# Interface substitutions in a minibinder against OHCU decarboxylase

## The starting design

The starting design is a 73-residue minibinder whose two helices lie against the target, 2-oxo-4-hydroxy-4-carboxy-5-ureidoimidazoline (OHCU) decarboxylase. None of these binders has been made or assayed, and all structures and binding effects are predictions.

Target sequence: MNRDAFLSRSGGVYEKTPWICEGAWDAGFIRESLDLHGGLPSLLESFFEQHASAAQRLELLRSHPDLAGKLAAAKQLTVESTQEQKGAGLDQCSPEELAEFQALNGRYTEKFGFPFILAVAGYDRQGILEVFRRRMDHAYDEELKEALAQVHKIAKIRIQRECAASS

Starting binder sequence: HGNHSPSEYSNMIFNTMLMLIDTEEMIDDLEEMLEEDPDDEELREEIRRKERRARELERRIERLLRELRRAAQ

The predicted pose of the binder on its target:
């Protein structure tokens, strides 16, 4: 695999942050990255954690879409279905739940200066709310580390889904 | 046959919608990369693969919505 092929396949796994894949390749981290499932997520995470400045860590977090925005988009998909689906109780996020997510998101962003980031695969809405409430009580440094861990998890999940989708 | 409760179907739909949104975000990033190198055929092929994935997720959401409606009756 050459540089252009690698960047085409993996350039979107870190949201709006192409320098991670570019830098990992150019620094020789991706010498034998033929196993995209097993090796690549760890190599990219290692490269980032070894090379990123404090400013670059914040840039990565601030480039990421927040959970409230994702939940609003998910609610919009439900609304764009027919009104009959609403009448049958098919709304995916009640007005009360969405308001709570939006309020938590505002408080979180004010406290930490970056959006709330969670790899949400496998959670239900109550599970997400529980994590959100718990993480609101973190100290800044604790939450910075957790948010970066979640960005790396999201990248890993994106890589894994890409390999599954090729079948 | 779908043997799930309405709340189980609702959670499956929620998770599938989030997967679709994530796929759309990746497509947007790849399209920005394509603007910088419009002749990159590997990038075009990757975008097509993700667009197929997005359509599969949309179809899954539609199927799950029908199952939820049935289970809620």
């Amino acid at each position: 695999m050459n540089r252009d092929a690698f960047l085409s396949r993996s350039g979107g796994v870190y949201e709006k942050t192409p320098w991670i894949c570019e830098g990992a390749w150019d620094a020789g981290f991706i010498r034998e990255s033929l196993d995209l499932h097993g090796g690549l997520p760890s190599l990219l995470e290692s490269f980032f954690e070894q090379h990123a400045s404090a400013a670059q860590r914040l840039e990565l977090l601030r480039s990421h879409p927040d959970l409230a925005g994702k939940l609003a988009a998910a609610k919009q998909l439900t609304v764009e279905s027919t009104q009959e689906q609403k009448g049958a109780g098919l709304d995916q996020c009640s007005p009360e739940e969405l308001a709570e997510f939006q309020a938590l998101n505002g408080r979180y962003t004010e406290k930490f200066g970056f959006p709330f980031i969670l790899a949400v695969a496998g959670y239900d809405r109550q599970g997400i709310l529980e994590v959100f409430r718990r993480r609101m009580d973190h100290a800044y440094d604790e939450e910075l580390k957790e948010a970066l861990a979640q960005v790396h998890k999201i990248a890993k999940i994106r890589i894994q889904r890409e390999c599954a989708a090729s079948s | 046959h779908g043997n799930h409760s309405p709340s189980e179907y609702s959670n499956m739909i929620f998770n599938t919608m989030l997967m679709l949104i994530d796929t759309e975000e990746m497509i947007d990033d790849l399209e920005e990369m394509l603007e910088e190198d419009p002749d990159d055929e590997e990038l075009r092929e990757e975008i097509r693969r993700k667009e197929r994935r997005a359509r599969e997720l949309e179809r899954r959401i539609e199927r799950l919505l029908r199952e939820l409606r049935r289970a809620a009756q």

Helix 1 of the binder forms most of the interface. Its Phe14, Met17, Leu18 and Ile21 rest on a largely nonpolar surface around target Leu71, Ala74, Leu77 and Val120, while Asp22 and Glu25 meet a basic cluster of target Lys70, Arg158 and Arg161. Helix 2 touches target Ser8, Arg9 and Glu162 at one end and Leu90 at the other.

Each step modifies the working design, the best variant so far, and is compared with it.

## The center of the interface and its flanks

Step 1 places p.Leu18Phe on the binder, and predicted binding is sharply down from the start. Leu18 fits against target Lys70 and Val120, whereas the variant has no reliable bound structure. The rigid aromatic ring may be too bulky for this site, and leucine stays.

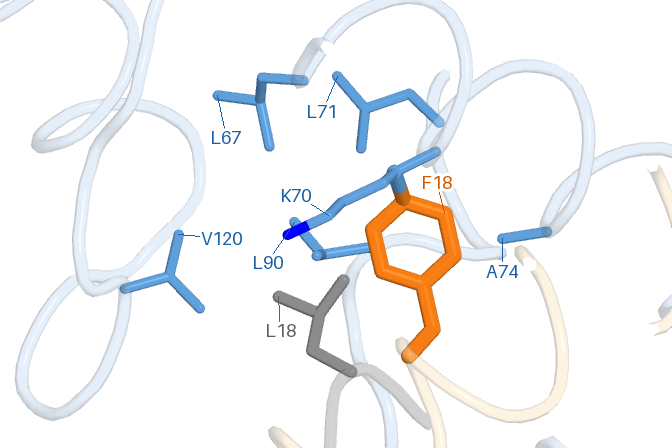
Binder p.Leu18Phe near target Lys70, Leu71 and Val120, with the old side chain in gray, the new one in orange and target residues in blue. The close-ups each come from a single predicted structure, whose polar contacts are dashed; some don't hold up in repeat predictions, and the text doesn't count them.

After p.Glu46Ala in step 2, the computed affinity is higher. Glu46, on helix 2, lies against target Arg9 but also close to the like-charged target Glu162. Ala46 contacts target Ser8 instead, and binder Arg49 gains a salt bridge to Glu162. Relief of repulsion is a likely explanation, even though binder Asp40 now approaches target Asp4. This variant becomes the working design.

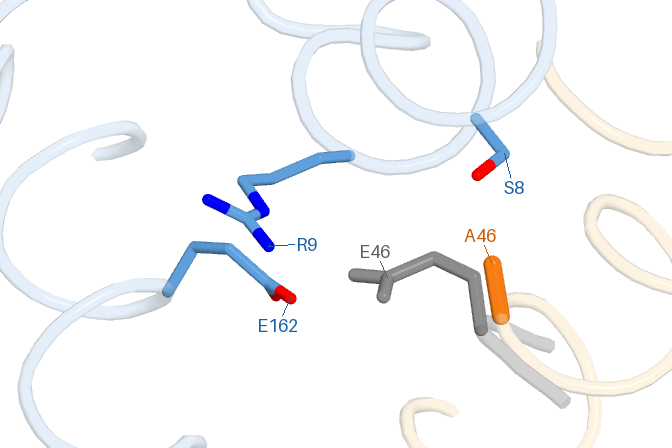
Binder p.Glu46Ala with target Ser8, Arg9 and Glu162.

Introduced in step 3, p.Glu24Trp is a predicted improvement for binding. Glu24, on helix 1, has no persistent partner, while the tryptophan reaches target Leu77 and plausibly adds buried nonpolar surface. Binder Leu65 also regains contact with target Leu90. The substitution is kept.

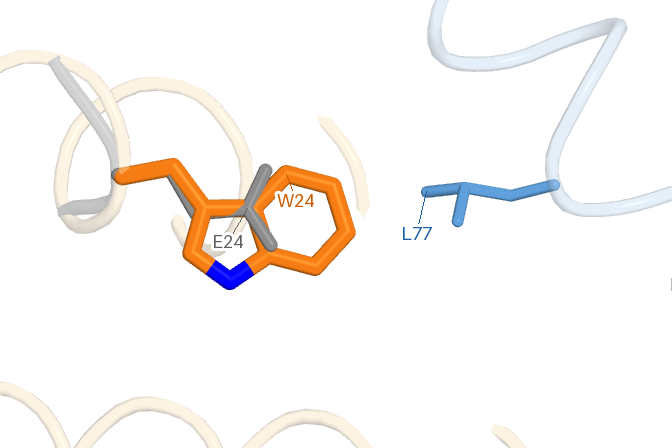
Binder p.Glu24Trp beside target Leu77.

In step 4, the binder bearing p.Met19Glu is predicted to hold the target better than the working design does. Met19 lies along target Arg161, and glutamate keeps that packing while adding a salt bridge, which probably suits the basic cluster better. Elsewhere, binder Asp22 gains a salt bridge to target Lys70, and binder Phe14 loses a backbone hydrogen bond to target Gln92. Glu19 is carried forward with Trp24 and Ala46.

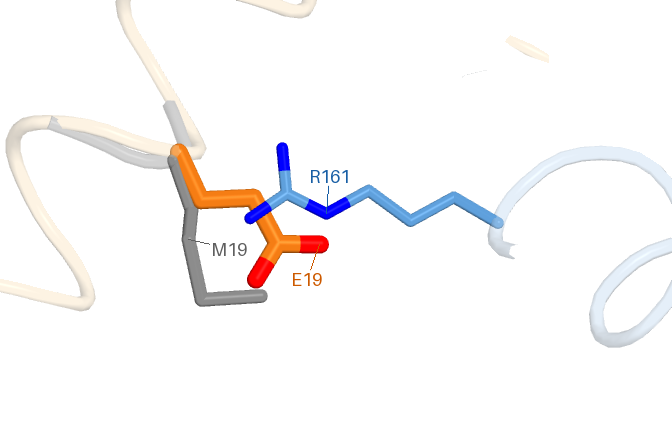
Binder p.Met19Glu beside target Arg161.

## Polar and charged contacts along the helices

According to the model, p.Ser10Phe in step 5 probably lowers affinity by a large margin. Ser10, early in helix 1, hydrogen-bonds to target Gln92, and the variant cannot be placed with confidence. A phenyl ring cannot make that bond and may also crowd the site. The working design is unchanged.

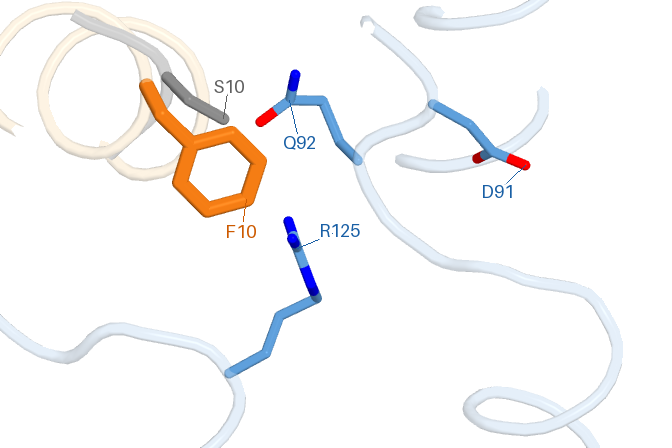
Binder p.Ser10Phe, overlaid on the earlier design's pose, with target Asp91, Gln92 and Arg125.

If the binder takes on p.Glu32Gln/p.Arg49Leu/p.Leu68Arg, as in step 6, its engagement with the target is expected to be impaired. Gln32 and Leu49 give up salt bridges to target Lys16 and Glu162, respectively, and binder Asp29 loses its bridge to Lys16. Arg68 exchanges leucine's packing against target Leu90 for a salt bridge to Asp91, and binder Leu43 gains a backbone hydrogen bond to target Ser8. The losses appear to outweigh the gains, although no single substitution can be blamed. None is kept.

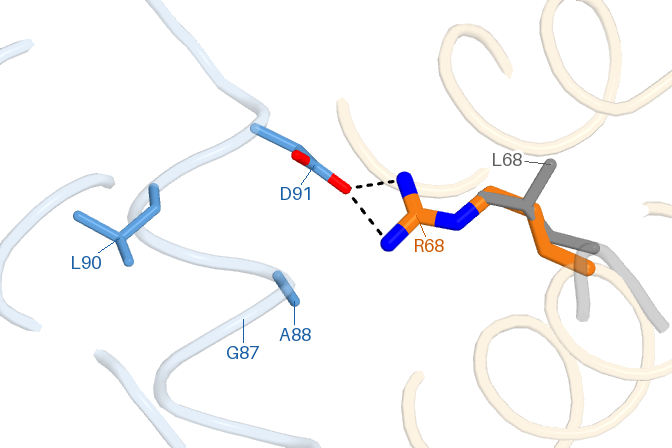
Binder p.Leu68Arg with target Ala88, Leu90 and Asp91.

Step 7 puts p.Asp22His on the binder, and modelled binding falls far below that of the working design. Asp22 forms salt bridges with target Lys70, Arg158 and Arg161; with histidine, no dependable complex emerges. A larger, mostly neutral ring is probably a poor replacement for a carboxylate amid so much positive charge. Asp22 remains.

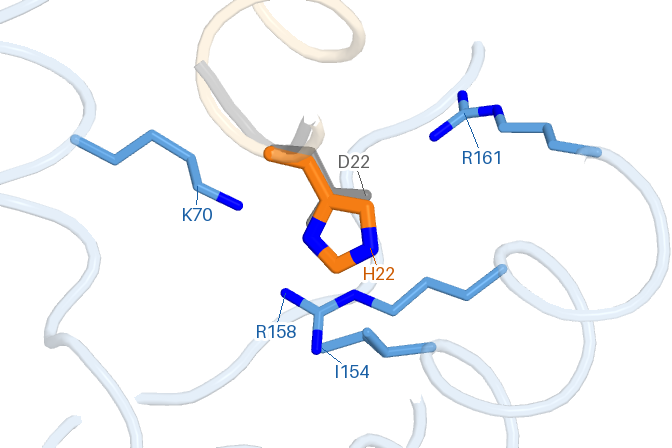
Binder p.Asp22His, superimposed on the earlier design's pose, among target Lys70, Ile154, Arg158 and Arg161.

After p.Ser10Thr/p.Asp29Arg/p.Leu68Asp in step 8, predicted affinity is much lower. The variant's binding mode is uncertain, so only the old contacts offer clues. Threonine adds a branch where Ser10 bonds to target Gln92, arginine reverses the charge that pairs Asp29 with target Lys16, and aspartate puts a charge where Leu68 meets target Leu90. Any of these could contribute, and the set is dropped.

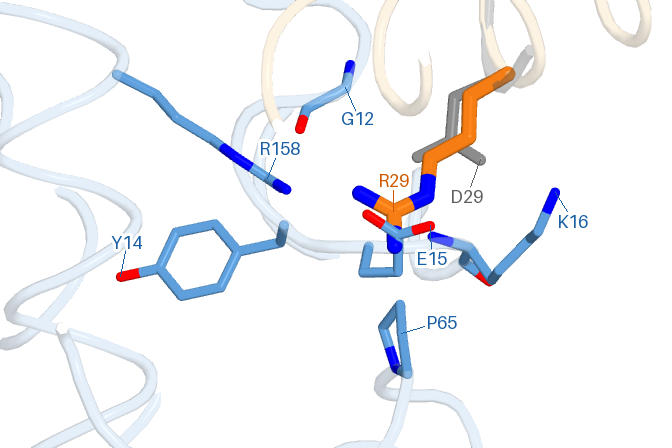
Binder p.Asp29Arg, laid onto the earlier design's pose, near target Gly12, Glu15 and Lys16.

Introduced in step 9, p.Glu25Gln is a large setback for predicted binding. Glu25 touches target Pro65 and bridges to Lys70 and Arg158, despite the nearby target Glu15. Glutamine has a similar shape but no charge, and the model finds no convincing placement for the variant. Attraction to the basic residues seems to outweigh repulsion from Glu15, and Glu25 is retained.

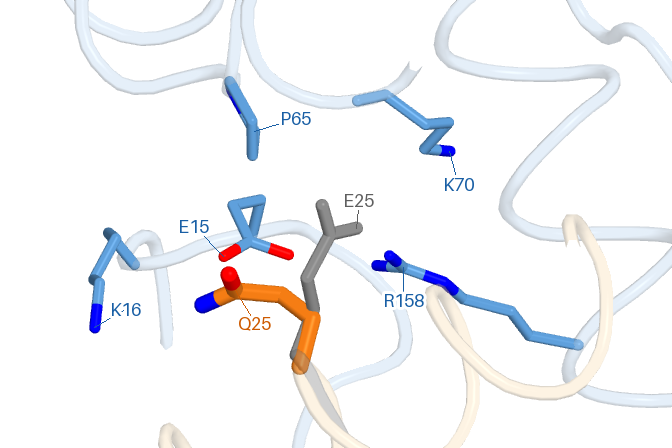
Binder p.Glu25Gln, overlaid on the earlier design's pose, with target Glu15, Pro65, Lys70 and Arg158.

## Helix 1 packing and the target's N-terminal region

In step 10, the binder bearing p.Met17Ile/p.Met26Thr/p.Ala46Met is predicted to bind far worse than the working design. Before the change, Met17 contacts target Leu77 and Thr78, Met26 contacts target Gly12, Val13 and Arg158, and Ala46 contacts target Ser8. The variant gives no trustworthy structure for comparison. Shorter, β-branched residues may lose methionine's reach or strain helix 1, and Met46 may fit poorly, but these effects cannot be separated. The set is discarded.

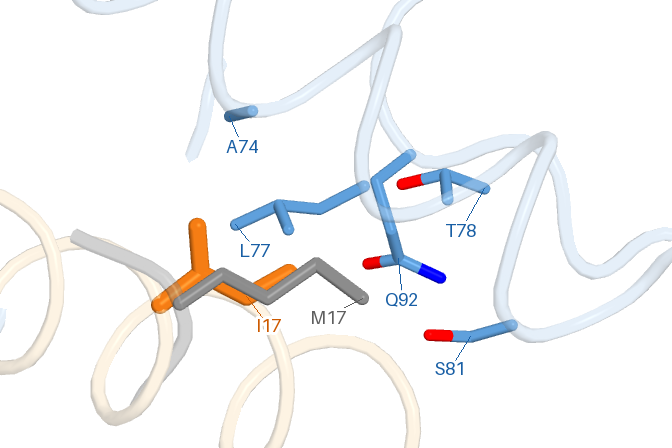
Binder p.Met17Ile, superimposed on the earlier design's pose, with target Ala74, Leu77, Thr78 and Gln92.

The model indicates that p.Asp40Asn/p.Ala46Asn/p.Arg69Gln in step 11 probably boosts affinity. In the binder's connecting loop, Asp40 has no lasting contact, whereas Asn40 hydrogen-bonds to target Ser8. Asn46 replaces alanine's packing with hydrogen bonds to the backbone of target Ser8 and Arg9, and binder Glu42 settles against the same residues. Gln69 only grazes target Ala88, where Arg69 rested on Gln85. Binder Met26 and Glu32 also lose packing against target Val13 and Lys16, respectively. The new amide hydrogen bonds are a plausible source of the gain, though no substitution is isolated. All three enter the working design.

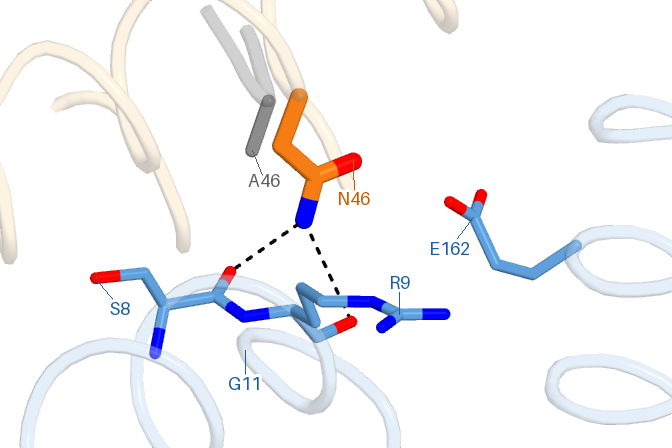
Binder p.Ala46Asn with target Ser8, Arg9, Gly11 and Glu162.

## The surface around target Leu71 and outlying contacts

With p.Phe14Glu/p.Glu42Lys/p.Arg49Met in step 12, engagement is expected to be severely impaired. Phe14 nestles among target Leu71, Gln92, Arg125 and Ile128; glutamate keeps only Arg125, with which it forms a salt bridge. Lys42 shifts from target Ser8 and Arg9 to Ala5, and Met49 forfeits the bridge to target Glu162. Binder Asn15 also loses its hydrogen bonds to the backbone of target Gly122 and Tyr123. Extra packing by binder Leu18 and Ile21 apparently cannot offset these losses, and the set is not adopted.

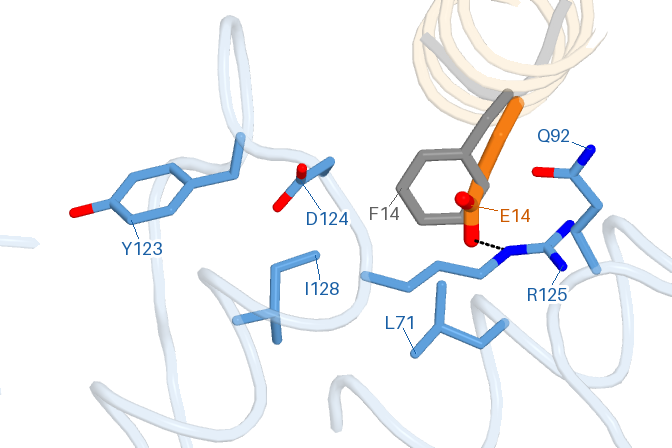
Binder p.Phe14Glu among target Leu71, Gln92, Arg125 and Ile128.

Step 13 places p.Leu18Glu on the binder, and computed binding is down relative to the working design. Glutamate keeps leucine's contact with target Val120 and forms salt bridges to target Lys70 and Arg161, so the contacts alone do not explain the decline. The cost of stripping water from a carboxylate in a partly buried site may be responsible. Leu18 stays.

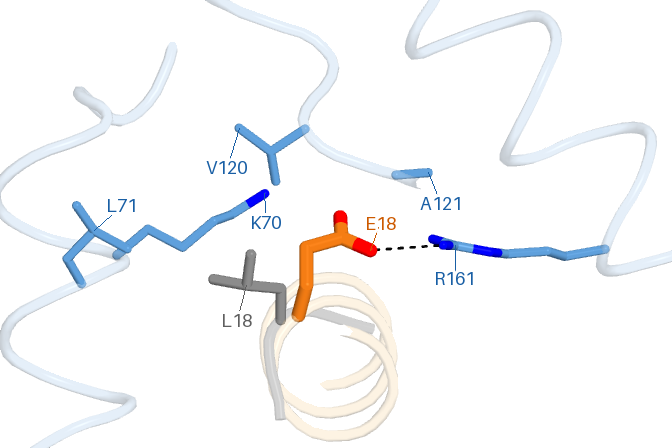
Binder p.Leu18Glu with target Lys70, Val120 and Arg161.

After p.Asn11Gln/p.Glu25Leu/p.Asn40Gln in step 14, modelled affinity is lower. Asn11 only brushes target Asp124, while Gln11 packs against it and bonds to the backbone of Tyr123; binder Asn15, however, loses its bonds to that target loop. Leu25 still touches target Pro65 but cannot bridge to Lys70 or Arg158, and Gln40 loses the hydrogen bond to target Ser8. Some contacts are gained, including binder Ser10 with target Gln92. A penalty for neutralizing position 25 would agree with step 9, though the decline here is smaller and its causes are mixed. The working design stands.

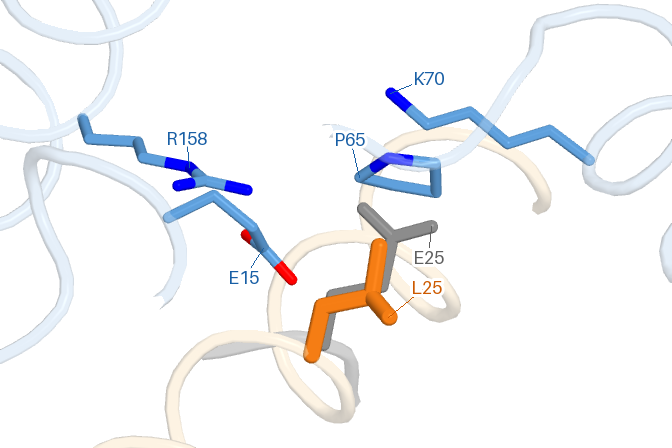
Binder p.Glu25Leu with target Glu15, Pro65, Lys70 and Arg158.

Introduced in step 15, p.Phe14Tyr/p.Leu30Gln/p.Arg49Tyr is a major predicted setback. Tyr14 keeps target Leu71 and Arg125 but loses Gln92 and Ile128, and binder Asn15 again loses its bonds to the target backbone. Gln30 trades packing against target Gly11 for a hydrogen bond to the Ser8 backbone, while Tyr49 trades the bridge to target Glu162 for contact with Ala165. Both the added hydroxyl at position 14 and the lost charge at 49 may matter. None of the three is kept.

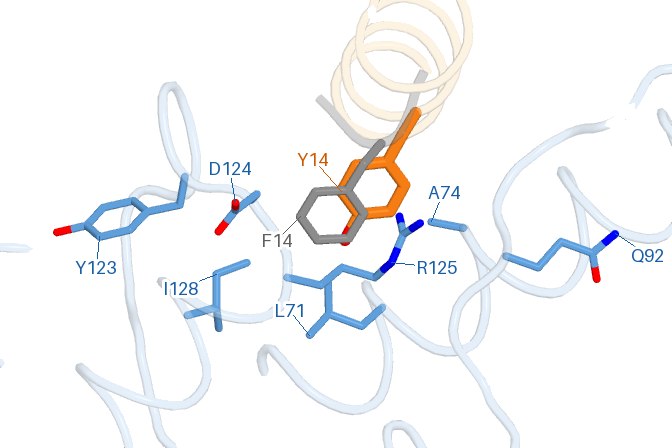
Binder p.Phe14Tyr among target Leu71, Gln92, Tyr123, Arg125 and Ile128.

In step 16, the binder bearing p.Glu62Asp is predicted to hold the target less well than the working design does. Glu62, on helix 2, has no stable target contact, aspartate merely skims target Gln85, and binder Ile21 gains contact with target Leu77. These changes do not account for the result, although aspartate's lower helix propensity might. Glu62 is retained.

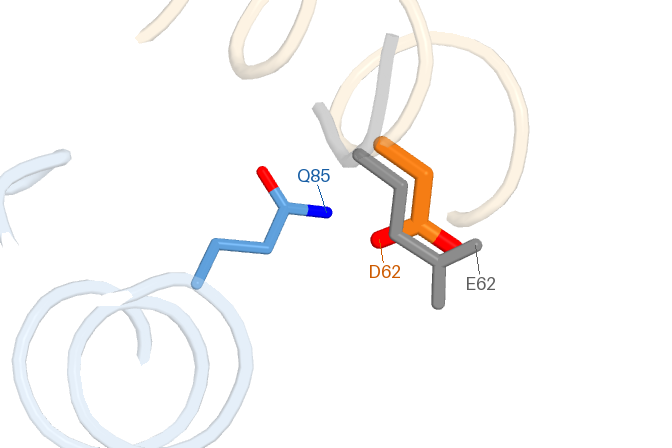
Binder p.Glu62Asp near target Gln85.

Per the model, p.Phe14Asp in step 17 probably lowers affinity. Aspartate forms a salt bridge with target Arg125 but gives up the ring's packing against target Leu71, Gln92, Arg125 and Ile128. This single substitution suggests that an ion pair cannot replace nonpolar burial here, consistent with step 12. Phe14 stays.

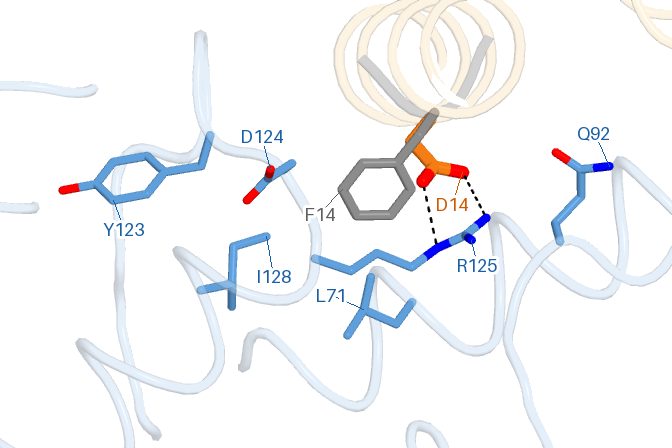
Binder p.Phe14Asp among target Leu71, Gln92, Arg125 and Ile128.

## The whole interface

The best design overall is that of step 11. It differs from the start by p.Met19Glu/p.Glu24Trp/p.Asp40Asn/p.Glu46Asn/p.Arg69Gln, is predicted to bind far better, and has a confidently modelled interface.

Final binder sequence: HGNHSPSEYSNMIFNTMLELIDTWEMIDDLEEMLEEDPDNEELRENIRRKERRARELERRIERLLRELQRAAQ

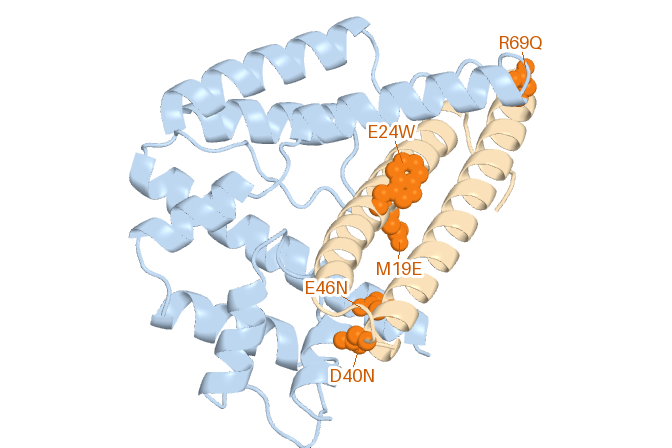
The final complex, with the target in pale blue, the binder in pale orange and side chains that differ from the start as orange spheres.

The predictions favor a binder whose helix 1 combines a nonpolar strip with an acidic patch. In the strip, Phe14 sits against target Leu71 and Ile128, and Leu18 against target Lys70 and Val120. Met17 and Ile21 continue this packing, and a large aromatic residue at position 24 extends it over target Leu77. Carboxylates at binder positions 19, 22 and 25 complement target Lys70, Arg158 and Arg161.

Around this core, the favored design keeps a small serine at position 10 and has Asn15 bonded to the backbone of target Gly122 and Tyr123. Evidence from combined substitutions, which is less specific, supports asparagines at binder positions 40 and 46 by target Ser8 and Arg9, acids at 29 and 32 by target Lys16, Arg49 opposite target Glu162, and Leu68 on target Leu90.

The predictions disfavor a bulky ring at binder position 10 or 18, loss of negative charge at 22 or 25, and an acid at 46 beside target Glu162. They also disfavor replacing nonpolar Phe14 or Leu18 with an acid, even when a new salt bridge forms.